# Fitting a nanobody to a helical site on a DUF3572 protein

The site on this target, a DUF3572 domain-containing protein from a Hyphomicrobiales bacterium, mixes hydrophobic helical surface with many acidic side chains. A binder has to cover the greasy parts without leaving charges and backbone groups cut off from both water and a partner.

Target sequence: MKVVNRLKVPRTKSGLNFQEAETVGAAGFSFLASEPEYFSRFASITGIDLSDVAETAGTREFLGGVLEYLMNDESLLLSFCQNNNFQPASVRSAQLILSGNNSEH

Starting nanobody: QVQLVESGGGLVQAGGSLRLSCGASGTTSSILVTGWYRQASGKQRELVASIFSSGFTNYADSVKGRFTISRDNAKNTVYLQMNSLKPEDTAVYYCKANTLRDGDVTAYWGQGTQVTVSS

The predicted pose of the binder on its target:
């Protein structure tokens, strides 16, 4: 059909591509889901039900929301970064890519 | 810090439509999620729909396919478009915004707007 570029998603000026940002987002969700207290608090604040997650957890908007949540809790963010060997700046870049990219234009 | 003002409620016949508005002011950039809740007489308040600052939306099963939540960032306003209204949708509808800062959650509520669906 139309030209479909199978090559890499273009990099943002932050140096992360969308696949890398999605990987960070998925790690963020796994981190929240690994501890009942973390997930319970996330669900309470955001209204997300665990039963809905399987249908929605792959969306960029959801993963962007996860990273935004982490970015607004410095202690939790630092624990996430230590456990997954990320720098906080990389998490912020991923969050911006996932959230800001929902309209691209 | 955040003030919410709801509008758009009223009386409508079954099958009709209404659009609710929740205008936000103050430190609106700190809002993580905005939601619409409703409380029918004698019942507990329940979530109807919510929208994250990232654009992710969530709906109660009872309103999926009939209601749409949306946001206009330029106006700092969240809307609830309610179509195919039923008498069981009759309730006071509340807007809620959650802010999160360094682990501190603050919830802000609007005053509520009545929606009445006549059969």
């Amino acid at each position: 059909m139309k030209v479909v570029n199978r090559l890499k998603v273009p990099r943002t000026k932050s140096g992360l591509n969308f696949q890398e940002a999605e990987t960070v987002g998925a790690a963020g969700f796994s981190f929240l889901a690994s501890e009942p207290e973390y997930f319970s608090r996330f669900a309470s604040i955001t209204g997300i039900d665990l039963s809905d997650v399987a249908e929605t957890a792959g969306t960029r908007e959801f993963l962007g929301g996860v990273l935004e949540y982490l970015m607004n809790d410095e202690s939790l963010l630092l624990s996430f970064c230590q456990n997954n060997n990320f720098q906080p700046a990389s998490v912020r870049s991923a969050q911006l890519i996932l959230s800001g990219n929902n309209s691209e234009h | 810090q955040v003030q919410l003002v709801e509008s758009g409620g009223g009386l409508v016949q079954a099958g009709g439509s209404l659009r609710l508005s929740c205008g936000a002011s103050g430190t609106t950039s700190s809002i993580l999620v905005t939601g619409w809740y409703r409380q029918a007489s004698g019942k507990q308040r329940e979530l109807v729909a919510s929208i994250f600052s990232s654009g992710f939306t969530n709906y109660a099963d009872s309103v999926k396919g009939r209601f749409t939540i949306s946001r206009d960032n330029a106006k700092n306003t969240v809307y609830l478009q309610m179509n195919s209204l039923k008498p069981e949708d009759t309730a006071v509808y509340y807007c809620k915004a959650n802010t999160l800062r360094d682990g501190d959650v603050t919830a802000y509520w609007g005053q509520g707007t009545q929606v009445t669906v006549s059969s």

Every complex here is a computed model, and every outcome a prediction drawn from it, not a measurement. Numbering runs sequentially along each chain, without an antibody scheme. Each variant makes its swaps in the incumbent, the best binder so far.

## 1. Phe56 to Leu, Asp102 to Val

In the binder's CDR2, Phe56 lies against target Ile48, Thr56, Glu61 and Phe62. In CDR3, Asp102 pairs its backbone with that of target Asn72, near the like charge of Glu74. With both swapped, computed binding goes down. The model finds no reliable placement for the variant, so neither swap can be singled out.

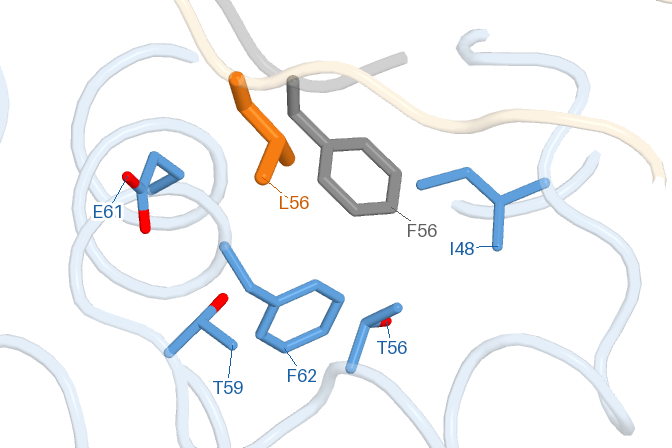
Phe56 to Leu, with the old side chain gray, the new one orange, and target residues including Ile48, Thr56, Glu61 and Phe62 blue. The close-ups each come from a single predicted structure, whose polar contacts are dashed; the text follows the consensus of the predictions, so the two can differ.

## 2. Leu32 to Ile, Ser53 to Ala

Binder Leu32, in CDR1, rests on target Glu68 and Tyr69, while binder Ser53 hydrogen-bonds to the same glutamate. The variant is expected to be a weaker binder, and its pose is uncertain. Alanine lacks the bonding hydroxyl, and isoleucine's branch near the backbone may also fit less well.

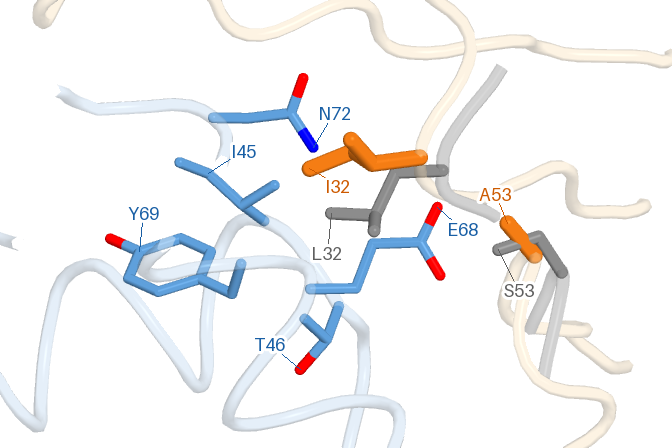
Leu32 to Ile and Ser53 to Ala beside target Glu68 and Tyr69.

## 3. Phe56 to Ile

This swap alone replaces the ring lying on target Ile48, Thr56, Glu61 and Phe62. Computed binding falls. No dependable contacts emerge, but a smaller, branched side chain probably covers this patch less well than a flat ring.

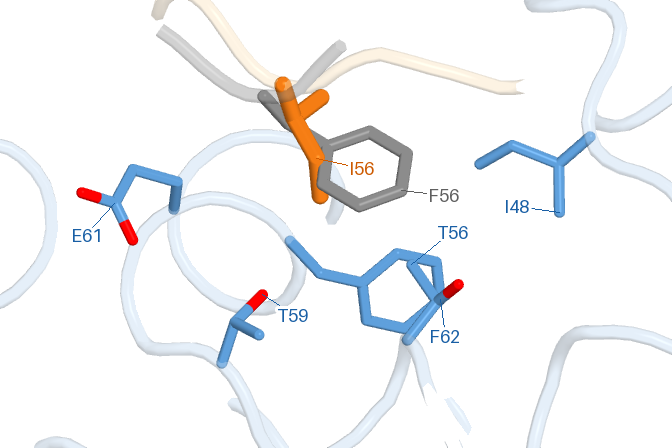
Phe56 to Ile among target Ile48, Thr56, Glu61 and Phe62.

## 4. Gly103 to Arg, Asp104 to Tyr

In CDR3, the backbone of Gly103 hydrogen-bonds to target Arg41, which binder Asp104 only grazes. A weaker binder is expected, with no settled pose. Losing glycine's flexibility or bringing two arginines together could be responsible, as could the tyrosine's bulk.

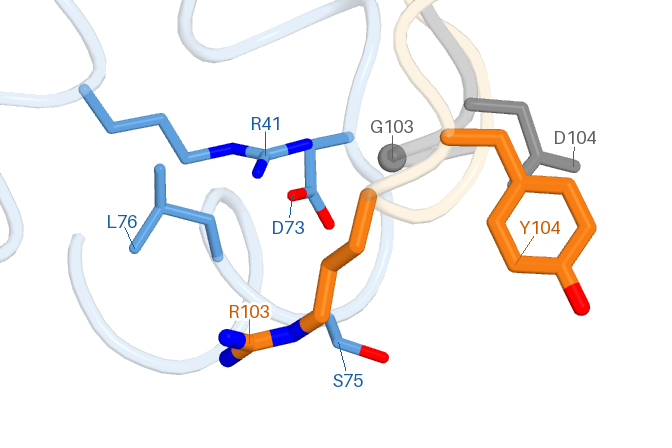
Gly103 to Arg and Asp104 to Tyr near target Arg41 and Asp73.

## 5. Phe56 to His, Leu100 to Asn

Binder Phe56 covers the patch around target Ile48 and Phe62, and Leu100 of CDR3 touches target Tyr69 and Asn72. Computed binding drops, and the variant cannot be placed with confidence. Both swaps make a hydrophobic contact more polar, which plausibly makes burial less favorable.

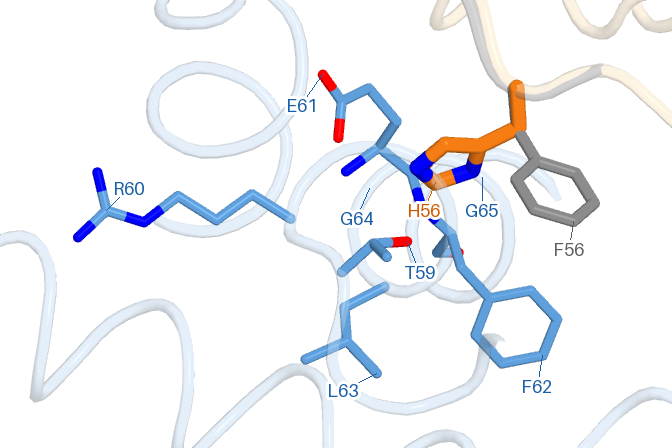
Phe56 to His, laid onto the earlier design's pose, near target Glu61 and Phe62.

## 6. Leu32 to Lys, Asp102 to Asn

One swap puts a positive charge where leucine meets target Glu68 and Tyr69; the other removes a negative charge near target Glu74. The result is expected to bind more weakly. Its pose is unresolved, but any electrostatic benefit may be too small to repay the loss of leucine's packing.

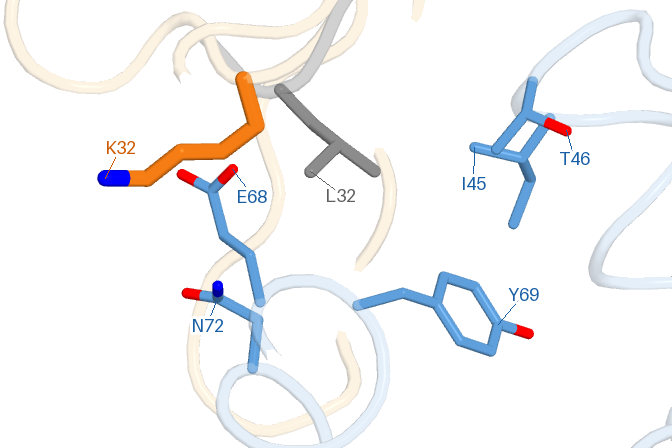
Leu32 to Lys beside target Glu68, Tyr69 and Asn72.

## 7. Ser30 to Gly, Leu100 to Tyr

Ser30 in CDR1 has no lasting contact with the target, while binder Leu100 sits on target Tyr69 and Asn72. Computed binding goes up, and this variant replaces the starting design as the incumbent.

Tyr100 keeps both contacts, extends to target Arg41, Ile45 and Asp73, and hydrogen-bonds to that aspartate. Elsewhere, binder Val33 and Ser50 engage target Thr46, and binder Asn58 meets target Ile48. A large ring with a polar tip seems to suit this mixed surface, although a contribution from Gly30 cannot be excluded.

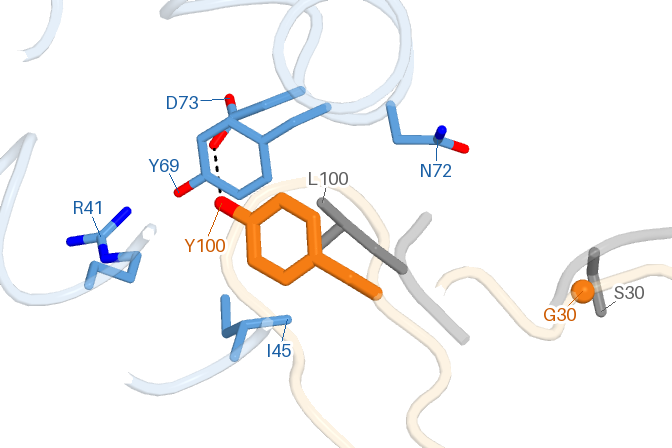
Leu100 to Tyr and Ser30 to Gly, with target Arg41, Ile45, Tyr69, Asn72 and Asp73.

## 8. Tyr59 to Ile, Asp102 to Glu

Tyr59 in CDR2 just brushes target Asp52. Binder Asp102 now hydrogen-bonds to the backbones of target Asn72 and Glu74, close to the like charge of Asp73. This variant is expected to be a weaker binder and has no clear pose. Glutamate keeps the repulsion and may be too long for the bond to Glu74, though losing the tyrosine could matter too.

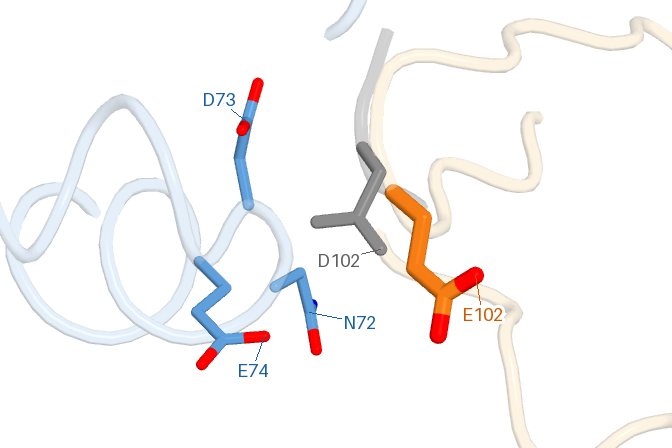
Asp102 to Glu beside target Asn72, Asp73 and Glu74.

## 9. Leu32 to Phe, Tyr100 to Arg

Binder Leu32 contacts target Glu68 and Tyr69, and binder Tyr100 spans the surface between target Arg41 and Asp73. The pair sends computed binding down, leaving no trustworthy geometry. Phenylalanine may crowd its spot, and the new arginine may be repelled by target Arg41.

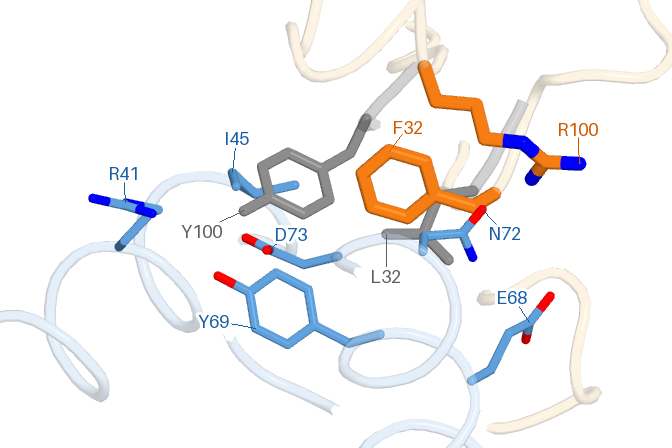
Tyr100 to Arg and Leu32 to Phe, laid onto the earlier design's pose, with target Arg41, Glu68, Tyr69 and Asp73.

## 10. Asp102 to Ser, Val105 to Thr

Within CDR3, Asp102 holds the target backbone at Asn72 and Glu74, and Val105 leans on target Ile45. Computed binding declines, with the docking left uncertain. Threonine resembles valine in shape but would bring a hydroxyl to a greasy contact, and serine may not reach Glu74.

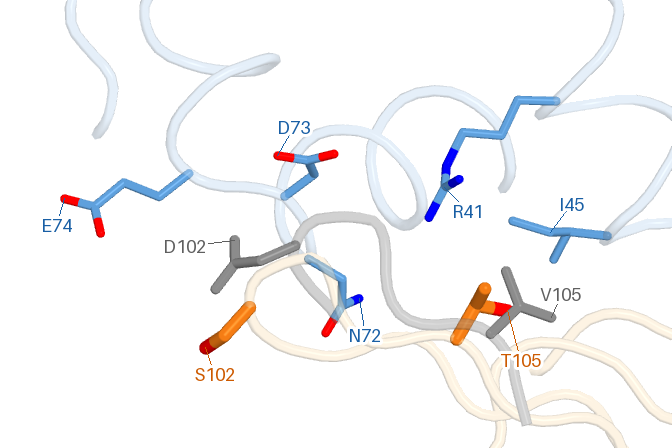
Asp102 to Ser and Val105 to Thr near target Ile45, Asn72 and Glu74.

## 11. Phe56 to Tyr, Asp102 to Gly

The ring against target Ile48 and Phe62 gains a hydroxyl, and the residue bonded to target Asn72 and Glu74 loses its side chain. A much weaker binder is expected. Without a credible pose the cause stays open: the hydroxyl may be hard to accommodate, or glycine may loosen CDR3.

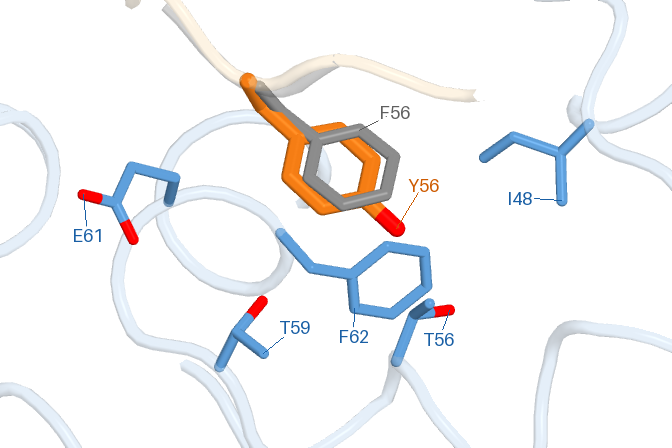
Phe56 to Tyr, laid onto the earlier design's pose, among target Ile48, Thr56, Glu61 and Phe62.

## 12. Ser54 to Glu, Phe56 to Ile

In the incumbent, the backbone of Ser54 hydrogen-bonds to target Glu68, and binder Phe56 still covers target Ile48, Thr56, Glu61 and Phe62. Computed binding goes down sharply, and no firm pose remains. Ile56 is already unfavorable alone in the starting design, and a new acid near target Glu61 and Glu68 probably adds repulsion.

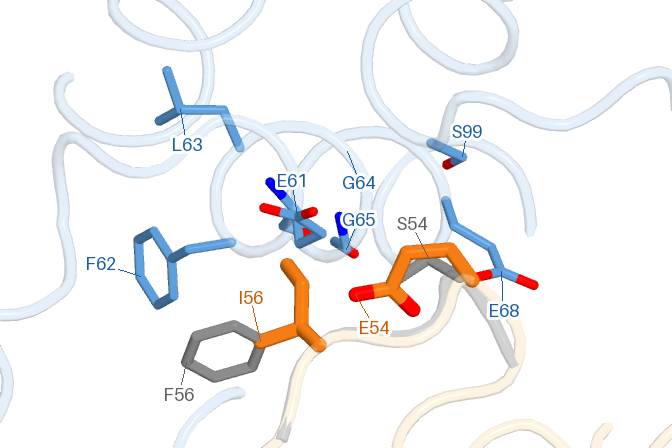
Ser54 to Glu and Phe56 to Ile, laid onto the earlier design's pose, near target Glu61, Phe62 and Glu68.

## 13. Phe52 to Trp

Phe52 in CDR2 sits against target Thr46, Ile48 and Gly65. With tryptophan there, the variant is expected to be a much stronger binder and becomes the incumbent.

Trp52 retains target Thr46 and Gly65 and reaches Phe42 and Phe62. Because Gly65 has no side chain, it likely leaves a hollow that the larger ring fills better. This single swap earns its predicted gain even though binder Ser50 and Asn58 lose hydrogen bonds to the target backbone.

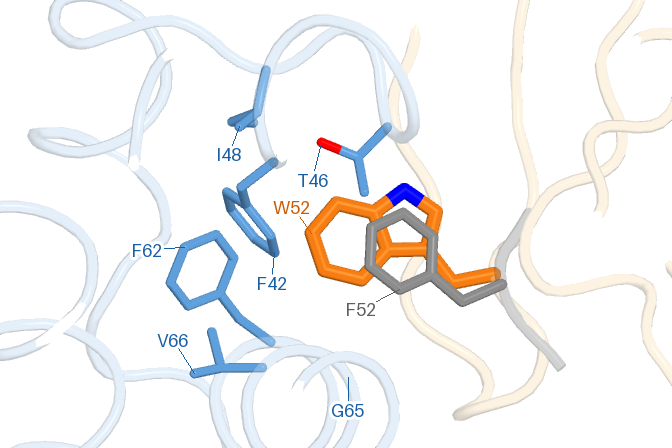
Phe52 to Trp among target Phe42, Thr46, Phe62 and Gly65.

## 14. Leu32 to Gln, Asp102 to Thr

These swaps replace the leucine on target Glu68 and Tyr69 and the aspartate bonded to target Asn72 and Glu74. Computed binding falls steeply.

Gln32 trades that packing for a hydrogen bond to target Asn72, and Thr102 only skims target Asp73 and Glu74. Binder Asn98 and Tyr100 also lose their bonds to target Ile45 and Asp73, respectively. Binder Ser50 and Asn58 regain theirs, but that apparently cannot offset a looser hold by CDR1 and CDR3.

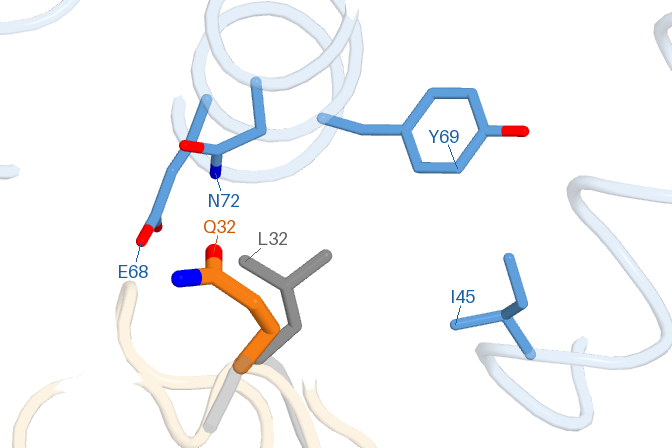
Leu32 to Gln beside target Glu68, Tyr69 and Asn72.

## 15. Asn98 to Leu

Asn98 in CDR3 hydrogen-bonds to the backbone of target Ile45. The leucine variant is expected to be a far weaker binder, and the model cannot position it reliably. Leucine is similar in size but cannot make that bond, so it may leave a covered backbone group without a partner.

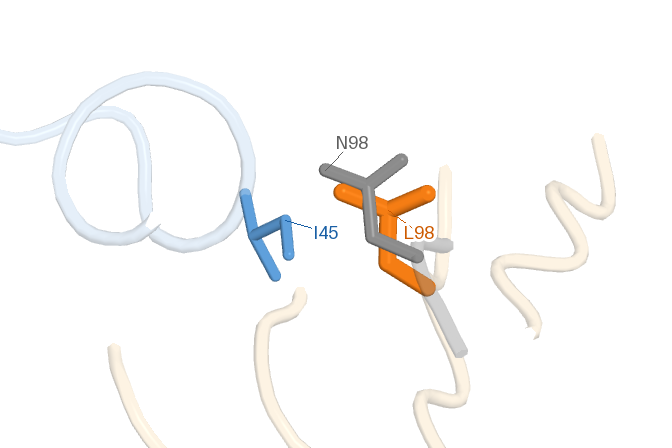
Asn98 to Leu next to target Ile45.

## 16. Tyr100 to Phe, Asp102 to Gln

In this incumbent, Tyr100 hydrogen-bonds to target Arg41 and Asp73, and binder Asp102 to target Asn72 and Glu74. Computed binding goes down. Phe100 keeps most of the packing but loses both hydrogen bonds and the Arg41 contact, while Gln102 keeps only the backbone pairing with Asn72. The lost polar bonds probably outweigh the relief of charge repulsion.

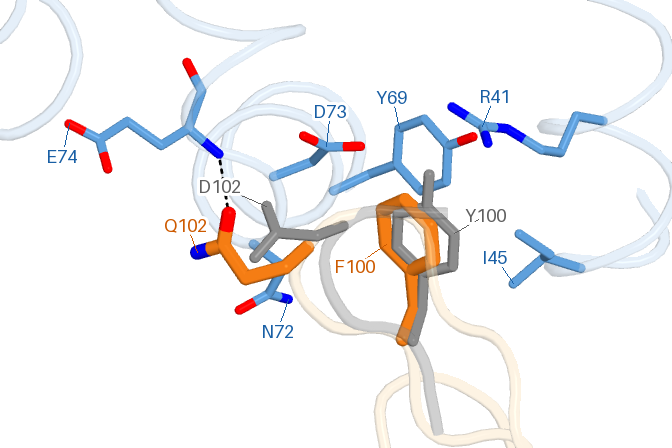
Tyr100 to Phe and Asp102 to Gln with target Arg41, Asn72, Asp73 and Glu74.

## 17. Tyr100 to Phe, Asp102 to Ser

The hydroxyl bonded to target Arg41 and Asp73 is removed again, now with serine replacing the aspartate bonded to target Glu74. This too is expected to be a weaker binder. Contacts at both positions match the previous variant's; binder Gly103 gains a backbone bond to target Asn72, and binder Ser54 loses its bond to target Gly65. The missing hydroxyl is a likely cause, but both variants also lack Asp102.

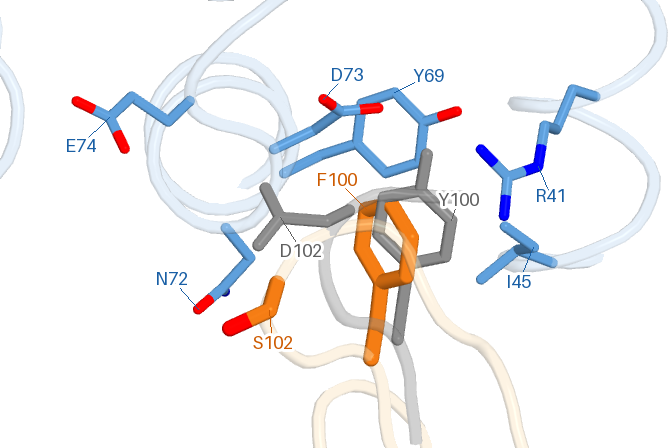
Tyr100 to Phe and Asp102 to Ser with target Arg41, Asn72, Asp73 and Glu74.

## 18. Gly55 to Asp, Asn58 to Arg

Both CDR2 residues make only glancing contact, Gly55 with target Glu61 and Asn58 with target Asp52. Computed binding rises, and both swaps are kept.

Arg58 forms a salt bridge with target Asp52, lies along Ile48 and hydrogen-bonds to the backbone of Gly47. Binder Asp55 remains marginal to the interface. Arginine's reach and charge are therefore the likelier explanation, though neither swap is tested alone.

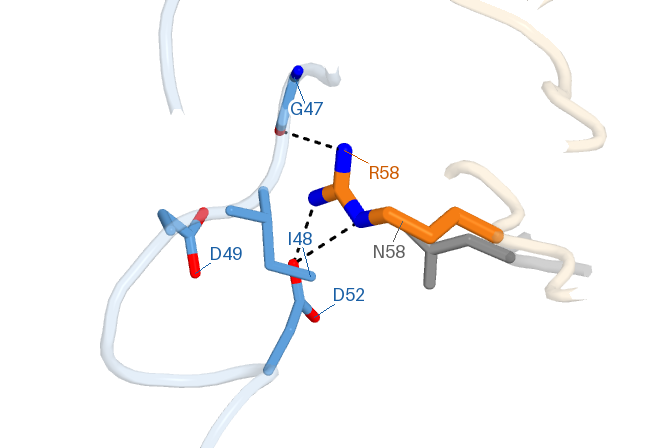
Asn58 to Arg with target Gly47, Ile48, Asp49 and Asp52.

## What this target wants from a binder

Variant 18 is the best overall and is expected to be a much stronger binder than the start. It carries Ser30 to Gly, Phe52 to Trp, Gly55 to Asp, Asn58 to Arg and Leu100 to Tyr.

Final nanobody: QVQLVESGGGLVQAGGSLRLSCGASGTTSGILVTGWYRQASGKQRELVASIWSSDFTRYADSVKGRFTISRDNAKNTVYLQMNSLKPEDTAVYYCKANTYRDGDVTAYWGQGTQVTVSS

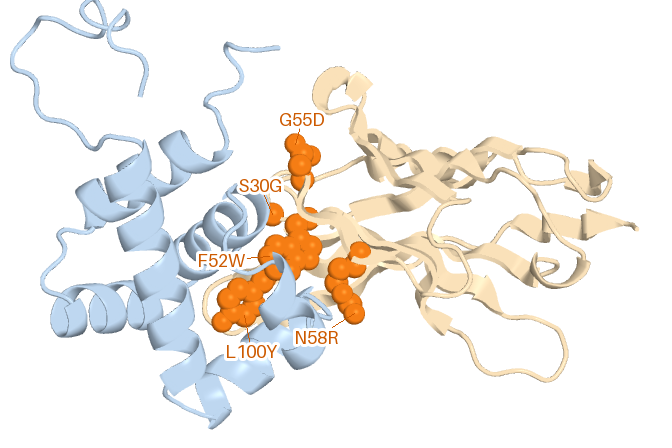
The whole final complex, with the target pale blue, the binder pale orange and the side chains that differ from the start as orange spheres.

The predictions favor an aromatic core in CDR2: Trp52 reaching target Phe42 and Phe62, and binder Phe56 covering the patch around target Ile48. In CDR3 they favor Asn98 bonded to the target backbone and Tyr100 supplying both packing and a hydroxyl. Single swaps support the choices at positions 52, 56 and 98, while the rest depend on paired swaps.

Around that core, the favored binder keeps aliphatic Leu32 and Val105, has small, polar Ser53 and Ser54, and offers Arg58 to target Asp52. Binder Asp102 is worth retaining despite its acidic neighbors: every variant replacing it lowers computed binding, although none changes it alone.

The predictions argue against smaller or more polar replacements for Phe56, polar groups at the aliphatic contacts, an acid at position 54, bulky residues at 103 and 104 together, and removing the hydrogen-bonding groups at 98 or 100.